The starting design was a 117-residue nanobody, modelled with all three CDR loops against a patch of loops and helices on its target. That target was a SAM-dependent methyltransferase RsmB/NOP-type domain-containing protein from unclassified Desulfobacteraceae, possibly represented here by a single domain. All structures and binding effects below come from computation, not experiment.

Target: MTGPRKAKLVELQKRTILRGYDLLKVKGTMVYATCTYHPLENEAVVDYLLKNREAELLPIETGPAGEPGLTQWQKEHYDRSLQKTVRFYPHRLDSVGFFMARIGKPG

Starting nanobody: QVQLVESGGGLVQAGGSLRLSCAASGITDSIRLDAWYRQDPGKQRALVARINTGGFTRYDDSVKGRFTISRDNAKNTVHLQMNSLKPEDTAVYYCNAFDNRTPRDYWGQGTQVTVSS

Numbering is sequential along each chain and follows no antibody scheme. The target's helical R80 was surrounded by binder residues D34, R50, N96, F98 and D105, with R50 bringing a like charge close. CDR2 lay along target residues 50–56 and reached D79, while CDR1 and CDR3 met the loop containing target T71 and H77. Each round made replacements in the binder and was compared with the working design, the best up to that point.

## Round 1: F56Y+N96Q

F56 in CDR2 rested against the target's N52, R53 and E54, and N96 in CDR3 hydrogen-bonded to target R80. Predicted binding was much weaker with F56Y+N96Q. The variant could not be placed with confidence. The added hydroxyl or the longer amide may have fitted poorly, but the pair did not reveal which.

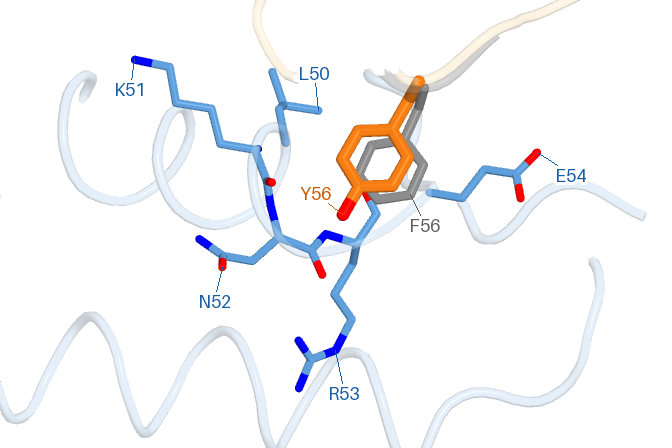
F56Y laid onto the earlier pose near target N52, R53 and E54, with the old side chain gray, the new one orange and target residues blue. In every panel, a dashed line is a polar contact in that particular model; the description keeps to bonds found in a majority of the models.

## Round 2: G54Y+N100R

G54 in CDR2 only grazed target L50 and K51. N100 in CDR3 hydrogen-bonded to the backbone of target T71 and Y78 and leaned on H77. The pair greatly underperformed in silico and gave no reliable pose. Both replacements added considerable bulk, possibly more than these sites could hold.

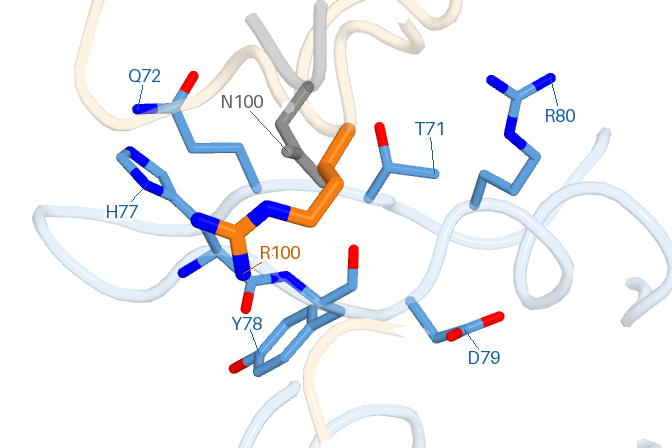
N100R laid onto the earlier pose beside target T71, H77 and Y78.

## Round 3: D29G+D34S

These replacements removed two CDR1 acids: D29, whose backbone hydrogen-bonded to target H77, and D34, which formed a salt bridge with target R80. The change was predicted to be strongly deleterious, and the binding mode became uncertain. Serine cannot replace the charge pairing, and glycine may have loosened the loop.

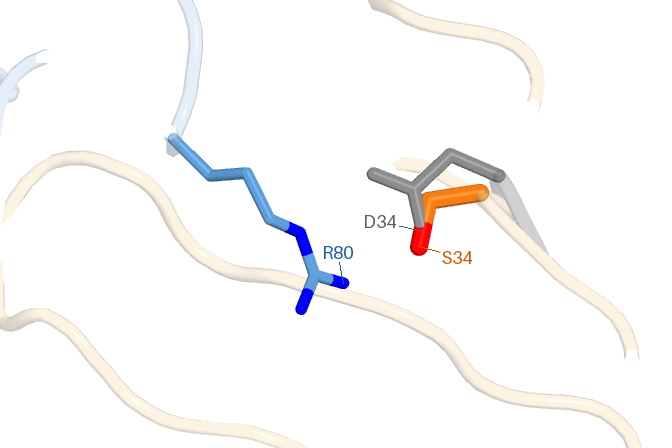
D34S laid onto the earlier pose next to target R80.

## Round 4: S30N+D105Q

S30 in CDR1 brushed target H77, while D105 in CDR3 also formed a salt bridge with target R80. Predicted binding was sharply reduced, with no dependable placement. Neutralizing D105 plausibly left the arginine poorly compensated, though the larger residue at 30 could have contributed.

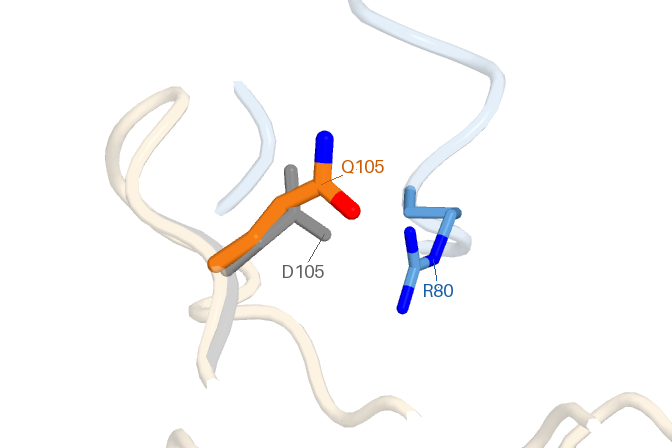
D105Q laid onto the earlier pose next to target R80.

## Round 5: S30T+F98Y

Here the lightly engaged S30 gained a methyl group, and F98, nestled among target T71, R80 and Q83, gained a hydroxyl. The variant underperformed in silico, though less severely than the preceding ones. Its pose was also uncertain. Even small additions may have crowded these sites.

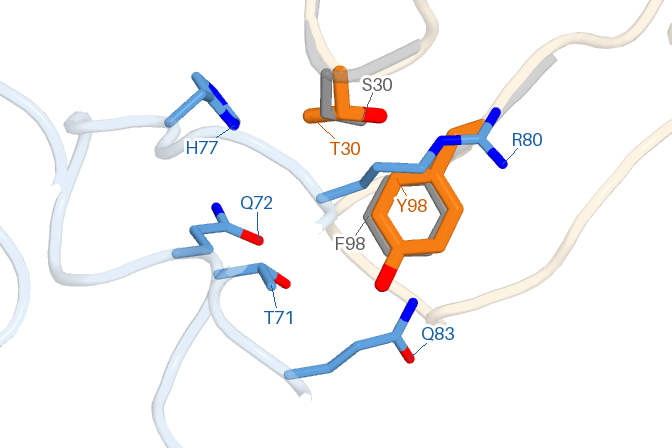
F98Y and S30T with target T71, H77, R80 and Q83.

## Round 6: T53Y+F56I

T53 in CDR2 sat against target D79 and made a backbone hydrogen bond to it, and F56 covered target residues 52–54. Their replacement was computed to be highly unfavorable. No trustworthy pose emerged. Tyrosine may have been too large at 53, or isoleucine a poor substitute for the flat ring at 56.

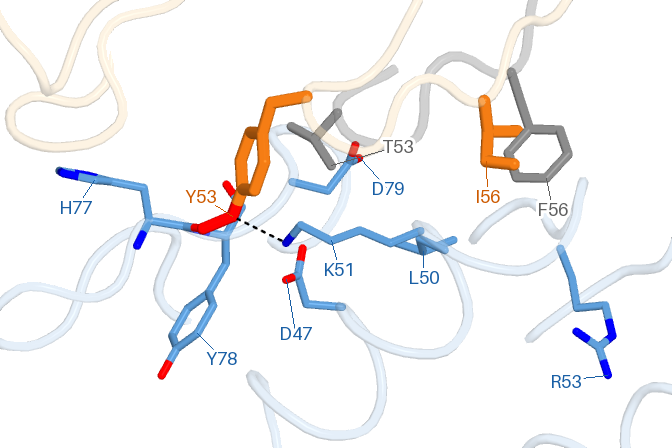
F56I and T53Y with target L50, K51, R53 and D79.

## Round 7: D34L+F98L

Leucine replaced two neighbors of target R80: the salt-bridging D34, and F98, which also touched target T71 and Q83. Predicted binding was far weaker, and the complex could not be modelled confidently. Arginine pairs well with carboxylates and aromatic rings, and leucine offers neither, which may explain the loss.

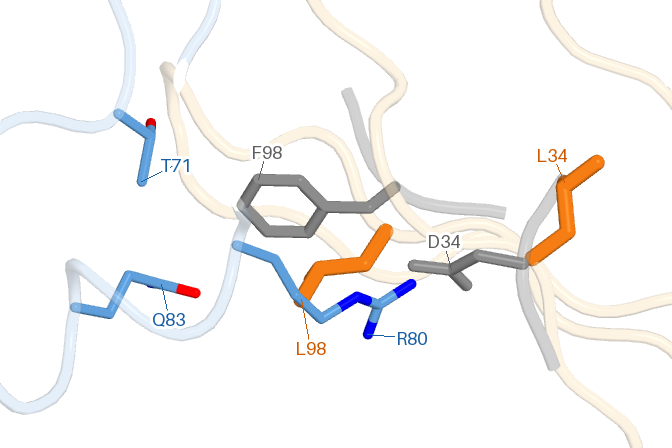
F98L and D34L laid onto the earlier pose near target T71, R80 and Q83.

## Round 8: T53I+F56E

T53, beside target D79, became hydrophobic, while F56, against target N52, R53 and E54, became acidic. This combination was predicted to be severely deleterious and left the pose unresolved. Any attraction to target R53 may have been outweighed by the nearby E54, the missing ring or the loss of threonine's hydroxyl.

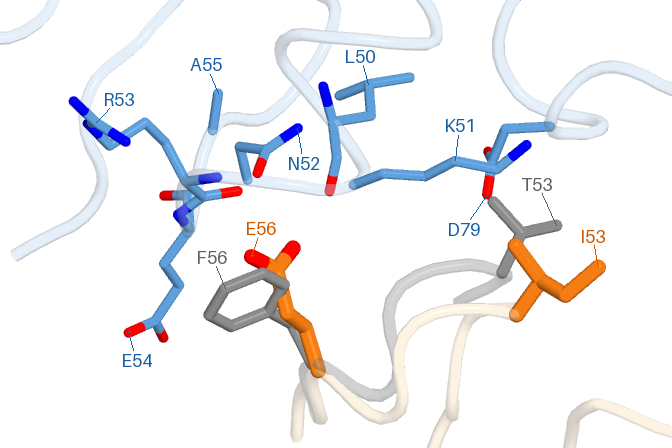
F56E and T53I laid onto the earlier pose near target R53, E54 and D79.

## Round 9: D34N+F98Y

D34N kept the shape of the acid paired with target R80 but removed its charge, and F98Y again altered the ring beside target T71, R80 and Q83. The variant underperformed in silico by a wide margin, without a credible pose. Round 5 shared F98Y and lost less, suggesting that D34N was costlier than S30T and that the charge mattered.

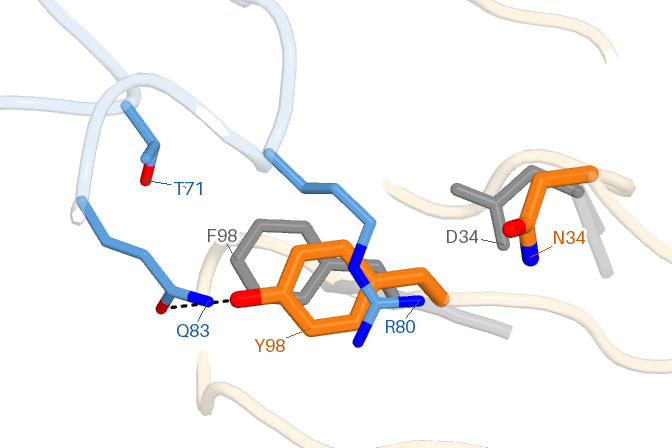
F98Y and D34N with target T71, R80 and Q83.

## Round 10: S30A+N96Q

S30, at the edge of target H77, lost its hydroxyl, and N96, hydrogen-bonded to target R80, was lengthened by a methylene. Predicted binding was improved, and this became the working design. A30 settled against H77 and Q96 kept the bond to R80, although binder R58 lost contact with target P106. Alanine may suit the histidine ring better than serine, but neither replacement was tested alone. The presence of N96Q here made F56Y the likelier liability in round 1.

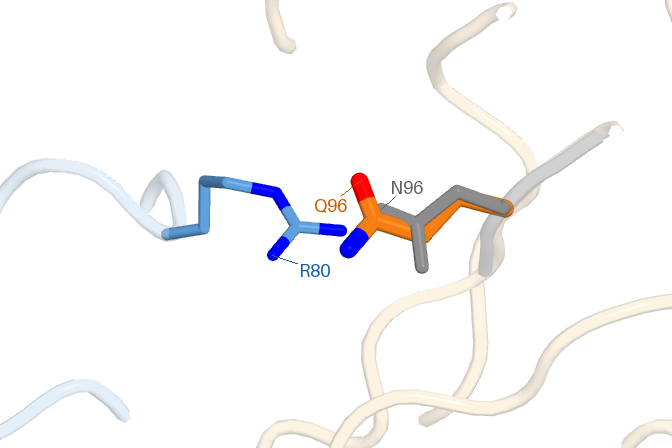
N96Q beside target R80.

## Round 11: A30V+N52P

A30 now rested on target H77, and the binder's N52 in CDR2 hydrogen-bonded to the backbone of target L50. Replacing both was computed to be unfavorable. V30 still met H77, but P52 lost the hydrogen bond and only skimmed target D79. Binder T53 lost its hold on D79, and binder R58 traded its salt bridge with target E56 for a hydrogen bond to the backbone of A55. Binder P103 gained contact with target Q83. The losses clustered in CDR2, suggesting that proline had distorted that loop.

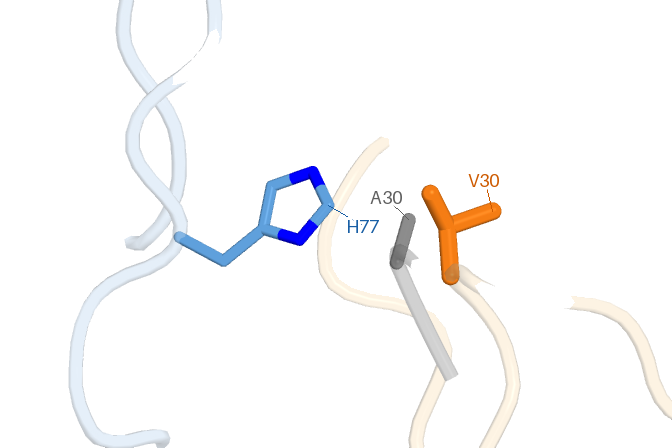
A30V beside target H77.

## Round 12: F56Y+F98D

Both interface phenylalanines were replaced: F56 over target residues 52–54, and F98 among target T71, R80 and Q83. Predicted binding fell steeply, and no convincing pose remained. An extra acid near R80 apparently could not make up for the lost ring, although F56Y, also present in round 1, may have shared the blame.

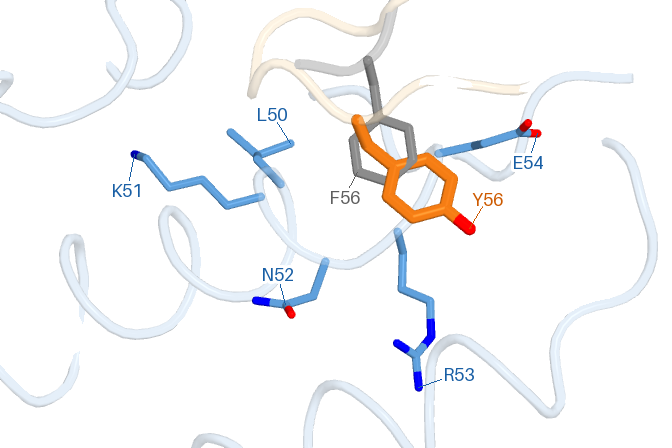
F56Y with target N52, R53 and E54.

## Round 13: D29S+N52Y

In the working design, D29 lay against target H77 as well as bonding to it through the backbone, and binder N52 bonded to the backbone of target L50. The replacements were computed to be very unfavorable, with no secure placement. As in round 11, disturbing the compact asparagine at 52 was a plausible cause, though D29S could not be excluded.

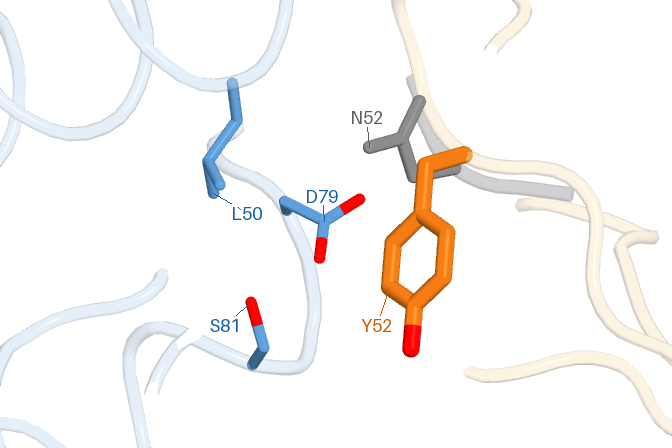
N52Y laid onto the earlier pose near target L50, D79 and S81.

## Round 14: D29T+N100S

Both D29 and N100 contacted target H77, and N100 also bonded to the backbone of target T71 and Y78. The variant outperformed the working design in silico and took its place. T29 made only slight contact with H77. S100 gave up the bond to Y78 but kept its backbone bond to T71, fitted against T71 and H77, and hydrogen-bonded to H77. Elsewhere, binder T53 gained a hydrogen bond to target D47 and contact with K51. The smaller serine may have let the binder seat more closely, but its effect was not separated from that of D29T.

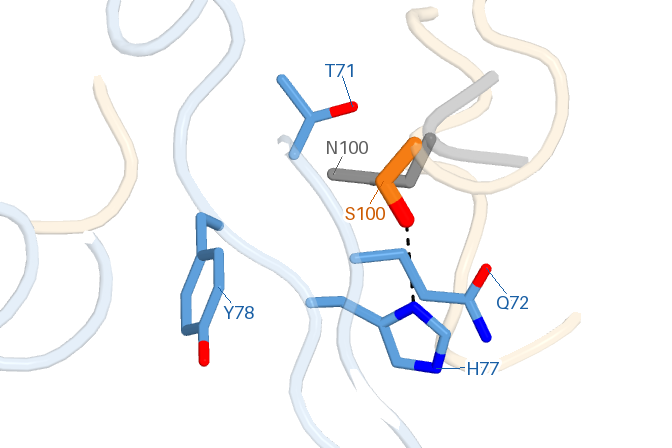
N100S with target T71, Q72, H77 and Y78.

## Round 15: D34Y+F56L

D34 still formed its salt bridge with target R80, and F56 still covered target N52, R53 and E54. With both replaced, predicted binding was greatly reduced. The nanobody adopted a different pose, in which Y34 made no consistent contact and L56 only brushed E54. The acid and the ring had probably helped fix the original orientation.

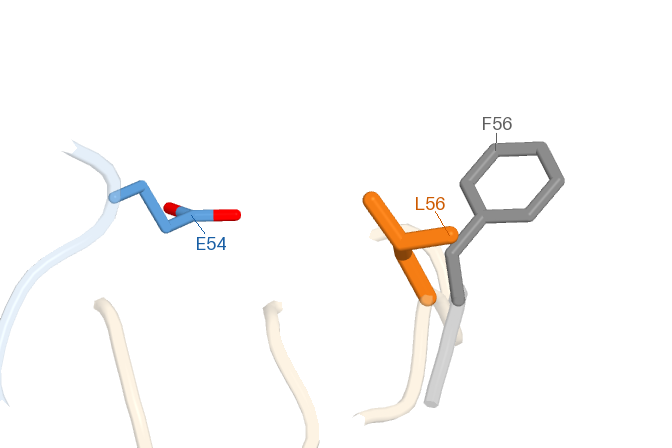
F56L near target E54, with the old binder laid onto the new pose.

## Round 16: T53K+P103T

T53 now engaged target D47, K51 and D79, whereas P103 in CDR3 lay at the fringe of target T71 and Q83. The pair was predicted to be strongly deleterious and could not be positioned reliably. Despite the neighboring acids, lysine may have been too long or too close to K51. Removing proline may also have relaxed CDR3.

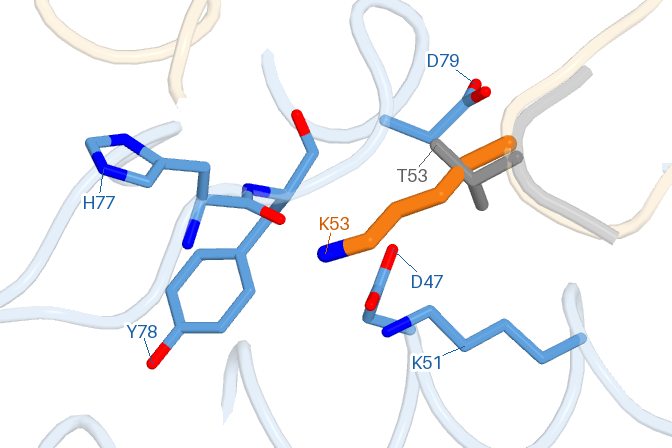
T53K laid onto the earlier pose near target D47, K51 and D79.

## Round 17: Q96N+R101G

Q96, bonded to target R80, reverted to asparagine, and R101 in CDR3, which lay against target Q72, lost its side chain. Predicted binding was weaker. N96 still hydrogen-bonded to R80, while G101 hardly reached Q72 and H77. Lost packing or added loop flexibility was a likely cause, though the reversion may have cost something too.

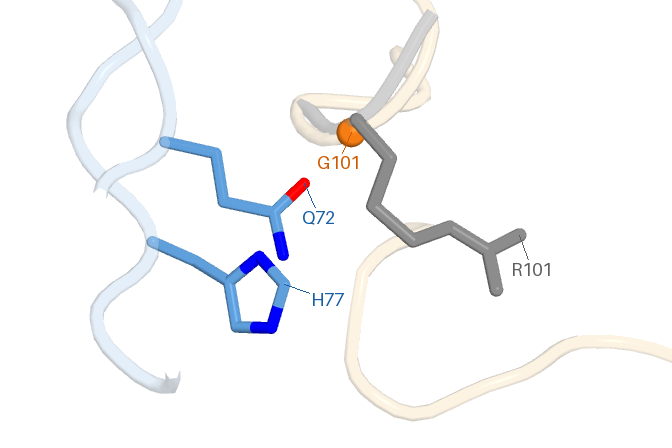
R101G near target Q72 and H77.

## Round 18: S100Q+R101A

S100, fitted against target T71 and H77, was enlarged, while R101, against target Q72, was shortened. The variant heavily underperformed in silico and had no well-defined pose. Glutamine, like arginine in round 2, may have overfilled position 100, compounding the loss of the long side chain at 101.

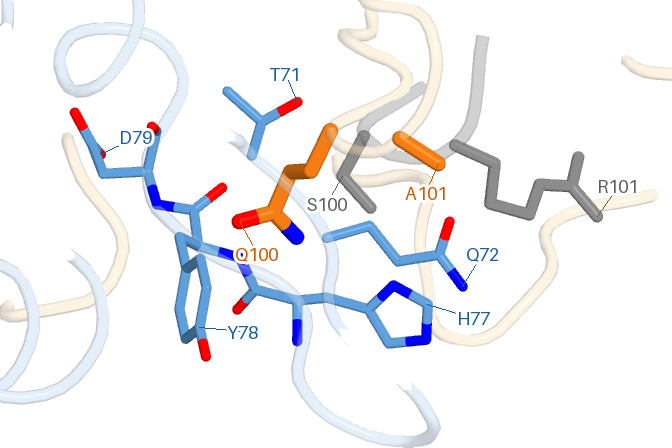
S100Q and R101A laid onto the earlier pose near target T71, Q72 and H77.

## The overall result

The best design came from round 14 and carried D29T+S30A+N96Q+N100S. Its predicted binding was much stronger than that of the starting design, and its interface was modelled with moderate confidence.

Final nanobody: QVQLVESGGGLVQAGGSLRLSCAASGITTAIRLDAWYRQDPGKQRALVARINTGGFTRYDDSVKGRFTISRDNAKNTVHLQMNSLKPEDTAVYYCQAFDSRTPRDYWGQGTQVTVSS

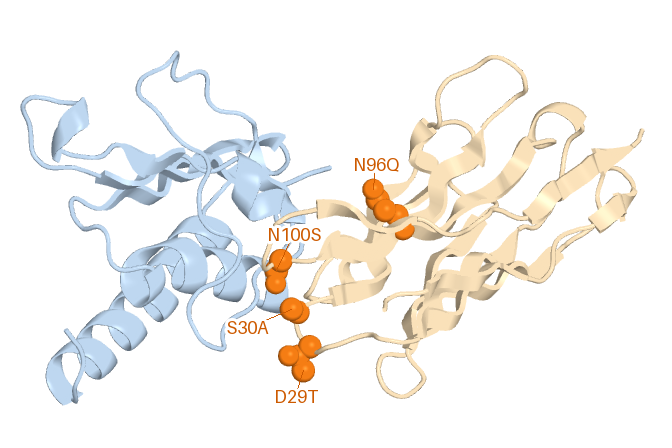
The final complex, with the target pale blue, the binder pale orange and side chains that differ from the start as orange spheres.

## What the predictions favor

Because replacements always came in pairs, these preferences are inferences. Target R80 anchored the modelled interface, and the predictions favor surrounding it with acids at binder positions 34 and 105, an amide at 96 (glutamine in the best design) and phenylalanine at 98.

Along target residues 52–54, they favor phenylalanine at binder position 56, since every variant with tyrosine, isoleucine, leucine or glutamate there had much weaker predicted binding. The rest of CDR2 appears best left with asparagine at 52, a compact threonine at 53 facing target D47, K51 and D79, and R58 paired with target E56.

Near target T71 and H77, the predictions favor small side chains, namely alanine at binder position 30 and serine at 100, with arginine kept at 101 against target Q72. Position 29 accommodated threonine and so does not appear to need an acid. The changes to avoid are neutralizing the acids around R80, replacing either interface phenylalanine, and adding bulk at positions 53 or 100.